# Side-chain replacements in an antibody Fv against a stress-response A/B barrel protein

The target is a stress-response A/B barrel domain-containing protein from Actinomycetes.

Target sequence: MSVLHNVLIRWAPETPAAHRDRARGIARGLAQRIVGIEWLVEGPSVSPEGLEDGFDYALSMSFTDEAARDNYLPHPAHQELVALFADGAIEKVVVYDLVA

Starting Fv, with each chain numbered sequentially: VH: EVQLVQSGAEVKKPGSSVKVSCKASGGTSGYYVISWVRQAPGQGLEWMGGIENIGGATNYAQKFQGRVTITADESTSTAYMELSSLRSEDTAVYYCARGDVFNSEKISWGQGTLVTVSS VL: NFMLTQPHSVSESPGKTVTISCTRSSGGDDFFGVYWYQQRPGSAPTTVIYRGSKRPSGVPDRFSGSIDSSSNSASLTISGLKTEDEADYYCQSYDPDSITLVFGGGTKLTVL

A model of the two together, with the target as the first chain:
């Protein structure tokens, strides 16, 4: 059963645009570097409802199963991304995984 | 609220090794880094390295590369810092600190462990 | 790799205001995420400022912080100084390229 992994990010206002762009570049490359990702999308909200609560970036991906999702978390490619979210770059994060 | 409790003070001879423990309690799970920071008598804080709880990735300050090893045991919620080839200038208080990757407000410090290196 | 430079010591009278500087040795217009720690003698450090300007719960509002990224400078300002503010203060930043933490040399604050 596929696992959908959804991550909502609120960037800290002081995080530079170049830093955010670097993180997005790593995020877009994850599916090519990590076995078990079926698809990946990332980007800002395009919702007309205005209910983002200040979250201004999302990263969503589908894993073939729970084991693939579990292997993703410690994967070196994922760790590169986490390094760019660390140390106050992010004001808040929400992670929500579900079975699809 | 996370509490970090470190192992007791140690007296070591030059050339030996020391391993300091840092046990976490009262915390929730999450994505965090355990850092080790030392402070020689009358000196400032000096970062030695750290370990991520997810995947166990380690990073070390270049000054300590090759002499320091940081490990963690998830089953006991305990991180360890081992420093080898001790010299008198390694006499310091060694702190562990835990920082949540995604919640920058939450930083917890251990009480510190005095390591004395003397002949 | 960069260094953070702080004045070695500052002093000021109770009720007055002091500013402690923290200057990054190199880097572009990307200085952010600075932490400030207070350390009293014999104690572990405690956070007084995170993300350059934010106060953790329980830290008095007379502590404030700022970053001027174009000058590679961060500042800790303590207004209404009290004798209990006498401590060492450290700034700290993060280098995402090497995944390392960098501490300033520390500033001893004396309240006379």
């Amino acid at each position: 059963m596929s696992v959908l992994h959804n991550v909502l990010i609120r960037w800290a206002p002081e995080t530079p645009a170049a830093h955010r762009d670097r993180a997005r570049g790593i995020a877009r490359g994850l599916a090519q570097r990590i076995v078990g990702i079926e698809w990946l999308v990332e980007g800002p909200s395009v919702s007309p409802e205005g209910l983002e609560d200040g979250f201004d970036y999302a990263l969503s991906m589908s894993f073939t199963d729970e084991a693939a999702r579990d292997n993703y978390l410690p994967h070196p490619a994922h760790q590169e991304l986490v390094a760019l979210f660390a140390d106050g770059a992010i004001e808040k994060v929400v992670v929500y995984d579900l079975v699809a | 609220e996370v509490q970090l409790v470190q192992s007791g003070a140690e007296v070591k001879k030059p050339g030996s090794s020391v391993k300091v423990s840092c046990k976490a309690s009262g915390g929730t799970s999450g994505y965090y880094v355990i850092s080790w920071v030392r402070q020689a008598p009358g000196q400032g804080l000096e970062w030695m390295g750290g370990i991520e709880n997810i995947g166990g990735a380690t990073n070390y300050a270049q000054k300590f590369q090759g002499r320091v090893t940081i490990t963690a045991d998830e089953s006991t919620s305990t991180a360890y810092m081992e420093l080898s080839s001790l010299r008198s200038e390694d006499t310091a208080v060694y702190y562990c600190a835990r920082g949540d990757v995604f919640n920058s407000e939450k930083i917890s410090w251990g009480q510190g462990t005095l390591v004395t290196v003397s002949s | 790799n960069f260094m953070l430079t702080q004045p070695h010591s500052v002093s000021e009278s109770p009720g007055k205001t002091v500013t402690i500087s923290c200057t990054r040795s190199s880097g572009g217009d990307d200085f952010f995420g600075v932490y400030w720690y207070q350390q009293r003698p014999g104690s572990a450090p405690t956070t007084v400022i995170y993300r350059g300007s934010k106060r953790p719960s329980g830290v008095p509002d007379r502590f404030s912080g700022s970053i001027d990224s174009s000058s590679n400078s961060a500042s800790l300002t303590i207004s209404g100084l009290k004798t209990e503010d006498e401590a060492d203060y450290y700034c700290q930043s993060y280098d995402p390229d090497s995944i390392t933490l960098v501490f300033g040399g520390g500033t001893k604050l004396t309240v006379l």

Every structure and outcome here is a prediction, and none rests on a binding measurement.

## Step 1. Heavy E52Q/light I99R

With heavy E52Q/light I99R, predicted binding is improved over the starting design, and this variant becomes the incumbent. In CDR-L3, Arg99 keeps the isoleucine's contact with target Ala83 and also reaches Gln79 on the same helix. Heavy residue 52, in CDR-H2, only grazes target Gln79 in either form. Heavy Phe102 gains contact with target Val82, while light Tyr94 loses a hydrogen bond to the target backbone. Both replacements add net positive charge, which may suit a site with several acidic residues.

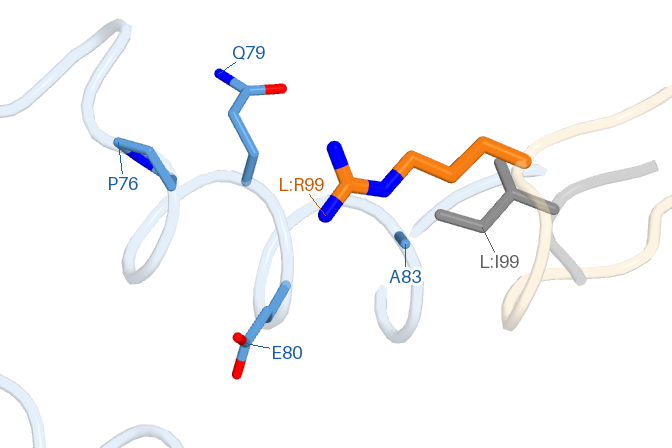
Light I99R near target Gln79 and Ala83, with the old side chain gray, the new one orange and target residues blue. Each close-up shows one of several predicted models, with close polar atoms joined by dashes; the description keeps to bonds found in a majority of the models.

## Step 2. Heavy G55W/light R99Y

Heavy G55W/light R99Y is far less likely to bind, by the model, and the incumbent stays. No reliable complex emerges, so the new contacts are unknown. A tryptophan may not fit where CDR-H2 Gly55 skirts target Pro74, or tyrosine may be a poor substitute for the flexible arginine along target Gln79 and Ala83.

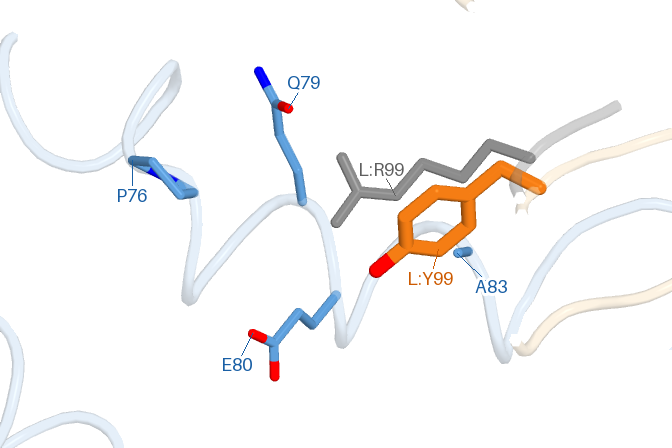
Light R99Y near target Pro76, Gln79, Glu80 and Ala83.

## Step 3. Heavy S29F/light P96T

The predicted effect of heavy S29F/light P96T is negative, and the pair is dropped. Neither residue at CDR-H1 position 29 engages the target steadily, and CDR-L3 Thr96 rests on target Leu84 as the proline does. Light Arg99 gains target Glu80, while heavy Phe102 loses target Val82. These shifts do not clearly explain the result.

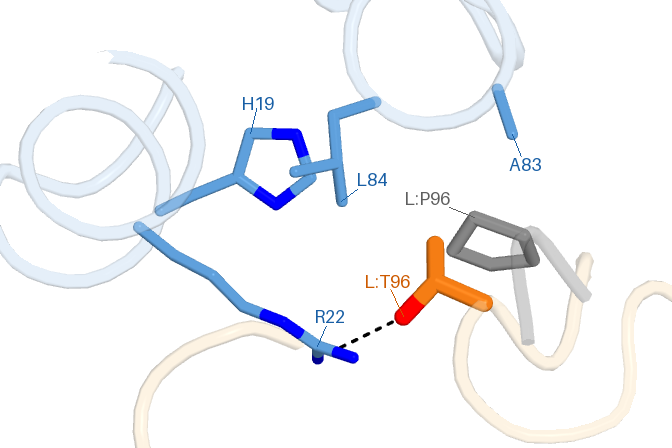
Light P96T near target His19, Arg22, Ala83 and Leu84.

## Step 4. Heavy A57P/light P56K

Heavy A57P/light P56K is a better predicted binder and becomes the incumbent. Neither position, in CDR-H2 and CDR-L2 respectively, has a stable target contact before or after, so the contacts offer no explanation. Proline might stiffen the heavy loop, and lysine might attract the acidic site from a distance.

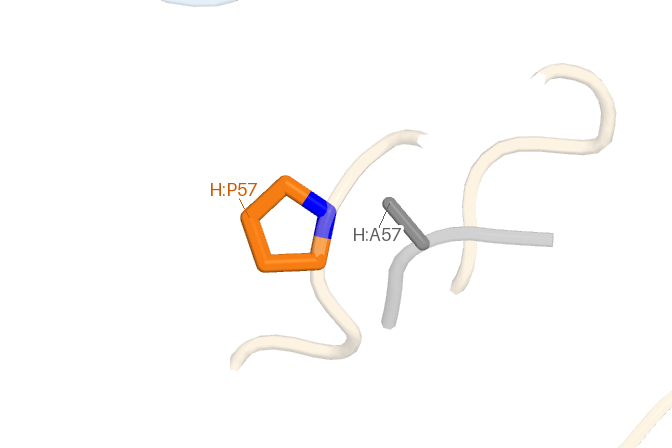
Heavy A57P, with no target residue near enough to draw.

## Step 5. Heavy I54N/S104N

Predicted binding is greatly reduced by heavy I54N/S104N, and neither replacement is kept. In CDR-H2, Ile54 has a backbone hydrogen bond to target Gln79, whereas Asn54 merely brushes that residue and Pro74. In CDR-H3, Asn104 lies more closely against target Gly88 than the serine does. Light Arg51 loses its salt bridge to target Glu91 and heavy Phe102 leaves target Val82, suggesting a disturbance beyond the replaced residues.

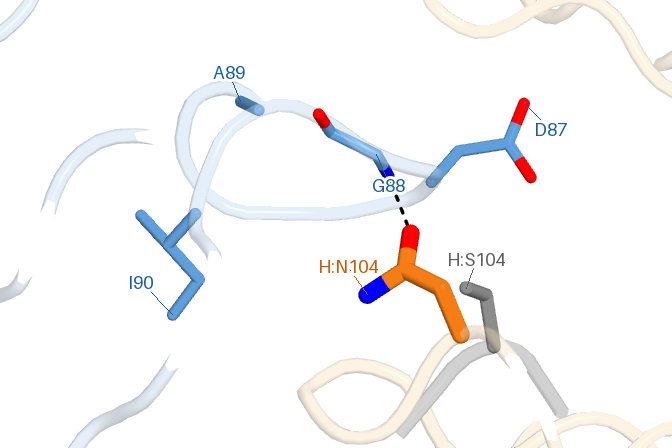
Heavy S104N beside the target loop from Asp87 to Ile90.

## Step 6. Heavy G99K/light Y35N

Heavy G99K/light Y35N makes the Fv more likely to bind, by the model, and both replacements enter the incumbent. In CDR-H3, Lys99 forms a salt bridge with target Asp87, where glycine has no side chain to offer. CDR-L1 residue 35 remains at the fringe of the same aspartate. Heavy Ser104 gains a hydrogen bond to the backbone of target Gly88, while heavy Ile54 loses its bond to target Gln79. The new charge pair is a plausible contributor, although the two replacements are not tested apart.

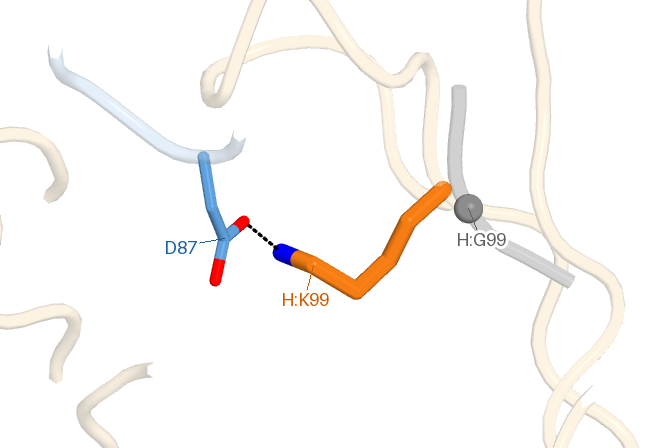
Heavy G99K with target Asp87.

## Step 7. Heavy G56L/K99W

Heavy G56L/K99W gives a poorer predicted binder, so the incumbent stands. CDR-H2 Leu56 adds packing against target Gln79, but Trp99 finds no lasting contact. The salt bridge to target Asp87 disappears, as does the bond from heavy Ser104 to target Gly88. Added hydrophobic bulk apparently fails to repay these polar losses.

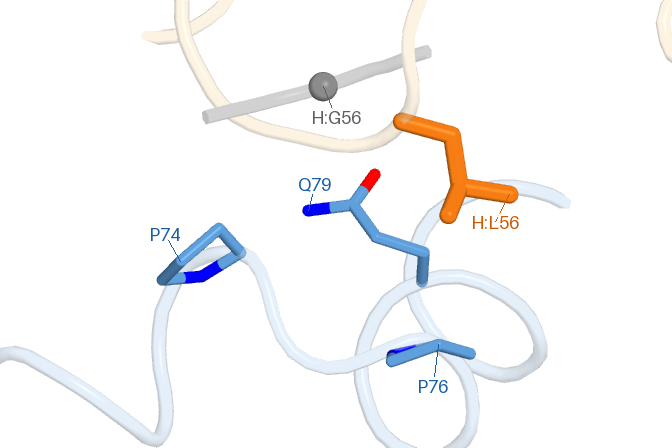
Heavy G56L near target Pro74, Pro76 and Gln79, with the old binder superimposed on the new pose.

## Step 8. Heavy F102V/light P96W

For heavy F102V/light P96W, the predicted effect is strongly negative, and the pair is discarded. CDR-H3 Phe102 spans a hydrophobic patch of target Val82, Phe85, Ile90 and Val93, of which the smaller valine reaches only the last two. Light Trp96 keeps target Leu84, adds His19 and hydrogen-bonds to the backbone of Ala83 and Ala86, while heavy Ser104 and light Arg99 lose their bonds to the target backbone. Incomplete coverage of the patch may outweigh the gains, though the bulky tryptophan could carry its own cost.

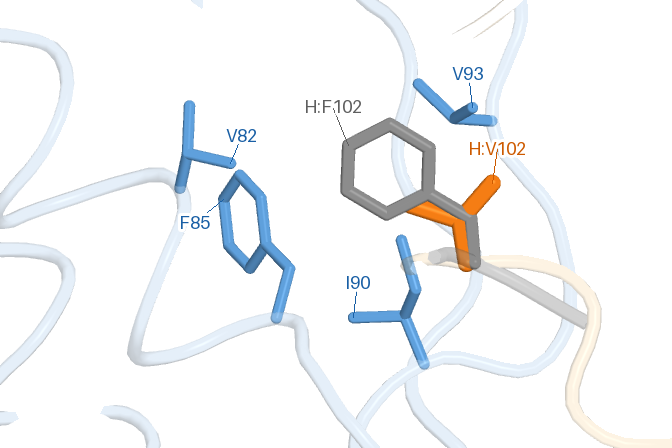
Heavy F102V among target Val82, Phe85, Ile90 and Val93.

## Step 9. Heavy Q52L/K99G

Heavy Q52L/K99G is a much poorer predicted binder and is set aside. In the incumbent, heavy Gln52 now hydrogen-bonds to target Gln79. Leucine lies against that residue and Val82 but has no polar group to bond with. Heavy Gly99 forfeits the salt bridge to target Asp87, and heavy Val101 and Ser104 lose their bonds to the backbone of target Asp87 and Gly88. The lysine may therefore help hold CDR-H3 against this loop.

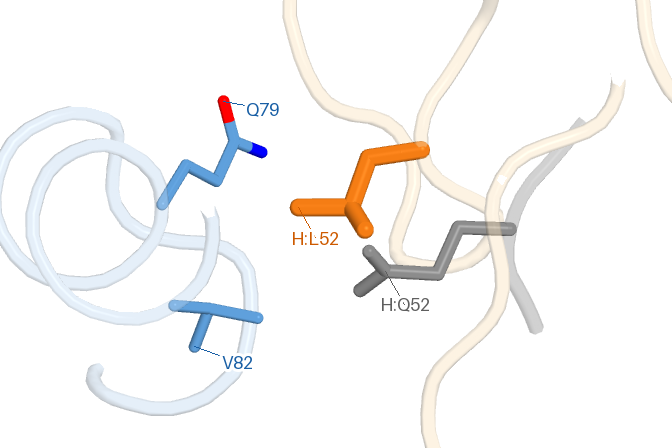
Heavy Q52L with target Gln79 and Val82.

## Step 10. Heavy Y31E/light Y94R

With heavy Y31E/light Y94R, predicted binding is sharply reduced, and the incumbent remains. In CDR-H1, Glu31 gives up the tyrosine's contact with target Val82. In CDR-L3, Arg94 forms a salt bridge with target Asp87 but loses Ala86, and light Pro96 parts from target Leu84. Since heavy Lys99 already pairs with that aspartate, a second cation may be worth less than the lost nonpolar packing.

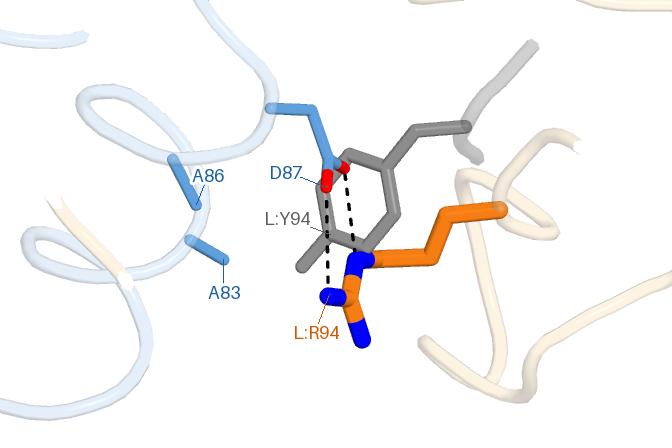
Light Y94R near target Ala83, Ala86 and Asp87.

## Step 11. Heavy Q52L/light L101T

By the model, heavy Q52L/light L101T is less likely to bind, and it is not retained. Heavy Leu52 again lacks the hydrogen bond to target Gln79, and CDR-L3 Thr101 loses the leucine's faint contact with target Asp87. Heavy Ile54 regains its bond to target Gln79, but heavy Val101 loses its bond to target Asp87. That loss occurs with heavy Lys99 present, so in step 9 it need not stem from removing the lysine.

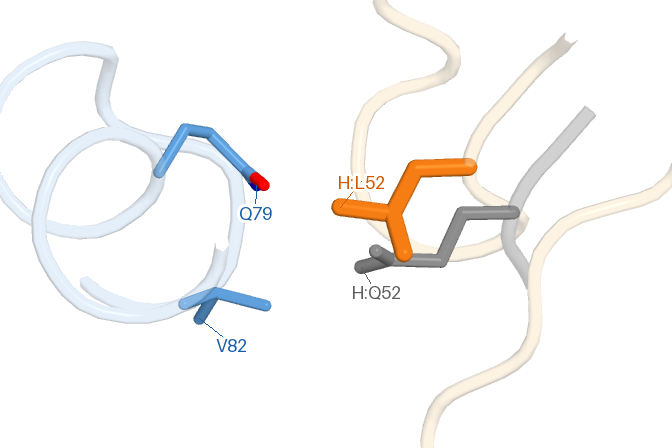
Heavy Q52L beside target Gln79 and Val82.

## Step 12. Heavy Q52M/light D29Y

Heavy Q52M/light D29Y has a large negative predicted effect and is dropped. Heavy Met52 trades the hydrogen bond to target Gln79 for contact with Val82. Light Tyr29 loses the aspartate's marginal contact with target Pro16, and CDR-L1 appears to rearrange: its Phe31 takes over target Pro16 and His19 from its Phe32, which also loses target Thr15. Either the lost bond or the shifted loop could be responsible.

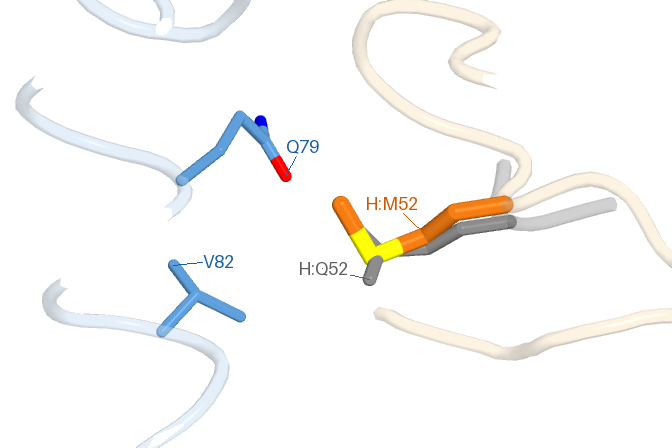
Heavy Q52M with target Gln79 and Val82.

## Step 13. Heavy V101A/light R51K

Heavy V101A/light R51K yields a far poorer predicted binder, leaving the incumbent in place. CDR-L2 Arg51 forms salt bridges with both target Glu14 and Glu91. Lysine keeps the latter and bonds to the backbone of target Ile90, but loses Glu14 and Ala12. Arginine's broad guanidinium group seems better able to span the two acids. Heavy Ala101 keeps the backbone bond to target Asp87 but lacks the valine's packing against target Ala86, which may add to the cost.

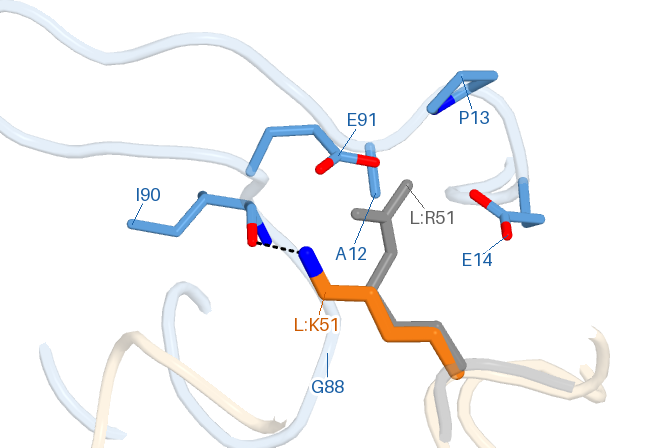
Light R51K near target Ala12, Glu14, Gly88, Ile90 and Glu91.

## Step 14. Heavy Q52Y/light Y94F

After heavy Q52Y/light Y94F, predicted binding is essentially unchanged, and the incumbent is kept. Light Phe94 holds target Ala86 and Asp87 and adds Ala83, suggesting that the ring matters more than the hydroxyl. Heavy Tyr52 has no persistent contact, but heavy Tyr31 now hydrogen-bonds to target Gln79, perhaps compensating for the missing glutamine.

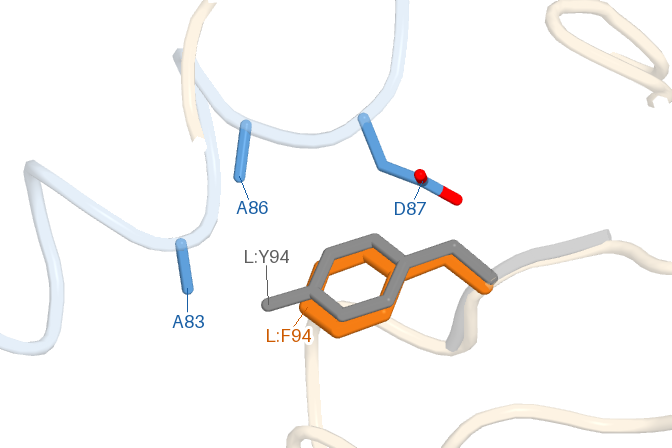
Light Y94F near target Ala83, Ala86 and Asp87.

## Step 15. Heavy F102M/light R51Q

Heavy F102M/light R51Q is much less likely to bind, by the model, and is discarded. Heavy Met102 covers target Phe85, Ile90 and Val93 but misses Val82. Neutral light Gln51 bonds to the backbone of target Gly88 and Ile90 and surrenders both salt bridges. As in step 13, light Lys54 pairs with target Glu91, but no new bridge reaches target Glu14. Lost charge pairing and reduced packing may both count.

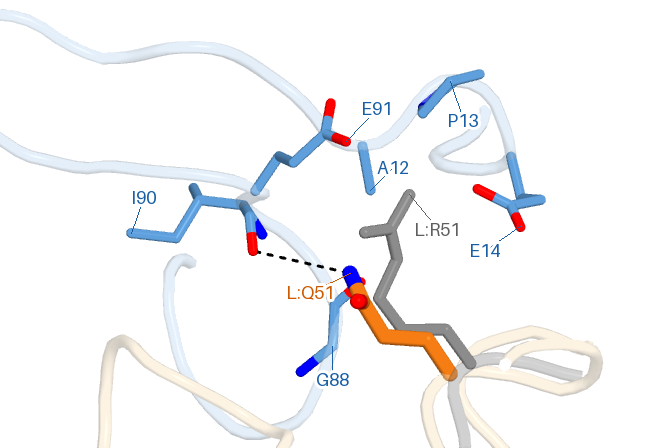
Light R51Q near target Glu14, Gly88, Ile90 and Glu91.

## Step 16. Heavy Q52L/light Y94F

Predicted binding is reduced by heavy Q52L/light Y94F, and the incumbent stays. Heavy Leu52 meets target Gln79 and Val82 without a hydrogen bond, and light Phe94 retains only target Asp87. This variant differs from that of step 14 only at heavy position 52, so leucine is less favored than tyrosine in this setting. In every Leu52 variant, heavy Phe102 loses target Val82, hinting that the leucine disturbs nearby packing.

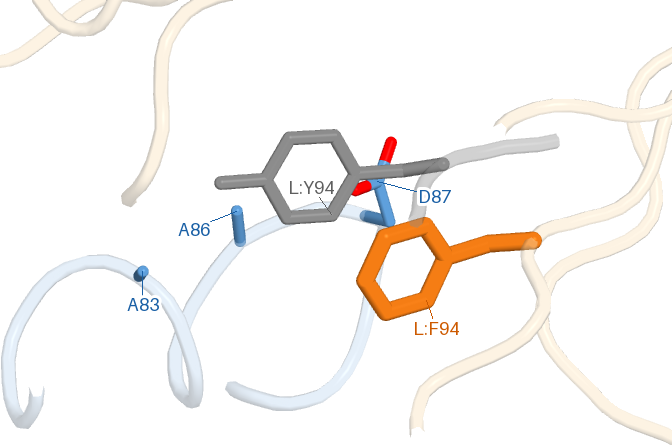
Light Y94F with target Ala83, Ala86 and Asp87.

## What the target asks of a binder

The best design is the incumbent from step 6, carrying heavy E52Q/A57P/G99K and light Y35N/P56K/I99R. It is a far better predicted binder than the starting Fv, and its interface is modelled with confidence.

Final sequence: VH: EVQLVQSGAEVKKPGSSVKVSCKASGGTSGYYVISWVRQAPGQGLEWMGGIQNIGGPTNYAQKFQGRVTITADESTSTAYMELSSLRSEDTAVYYCARKDVFNSEKISWGQGTLVTVSS VL: NFMLTQPHSVSESPGKTVTISCTRSSGGDDFFGVNWYQQRPGSAPTTVIYRGSKRKSGVPDRFSGSIDSSSNSASLTISGLKTEDEADYYCQSYDPDSRTLVFGGGTKLTVL

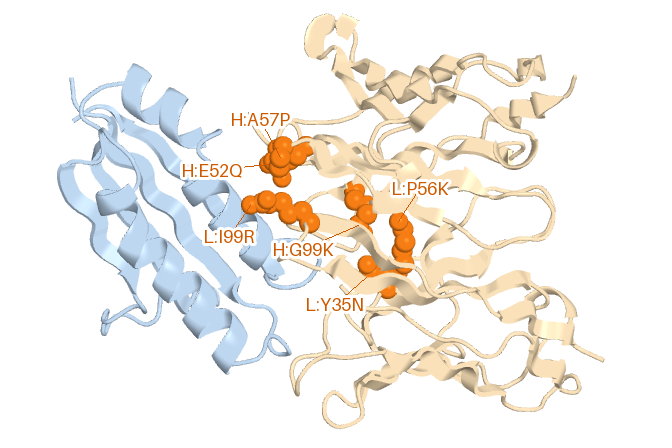
The final complex, with the target pale blue, the binder pale orange and side chains that differ from the start as orange spheres.

Because all replacements come in pairs, preferences at single positions are largely inferred. The predictions favor well-placed cations opposite the target's acids: arginine at light 51 between target Glu14 and Glu91, and lysine at heavy 99 facing target Asp87. They favor phenylalanine at heavy 102 across target Val82, Phe85, Ile90 and Val93, with aromatic rings also at heavy 31 and light 94. Heavy Val101 and Ser104 hold the backbone of target Asp87 and Gly88, while light Phe32 covers target Pro16 and His19.

Along the target helix, the predictions favor a hydrogen-bond partner for Gln79, such as heavy Gln52, and the long side chain of light Arg99 beside it. They disfavor variants with leucine or methionine at heavy 52, a smaller side chain at heavy 102, no cation at heavy 99, or lysine or glutamine at light 51, even when new contacts form elsewhere.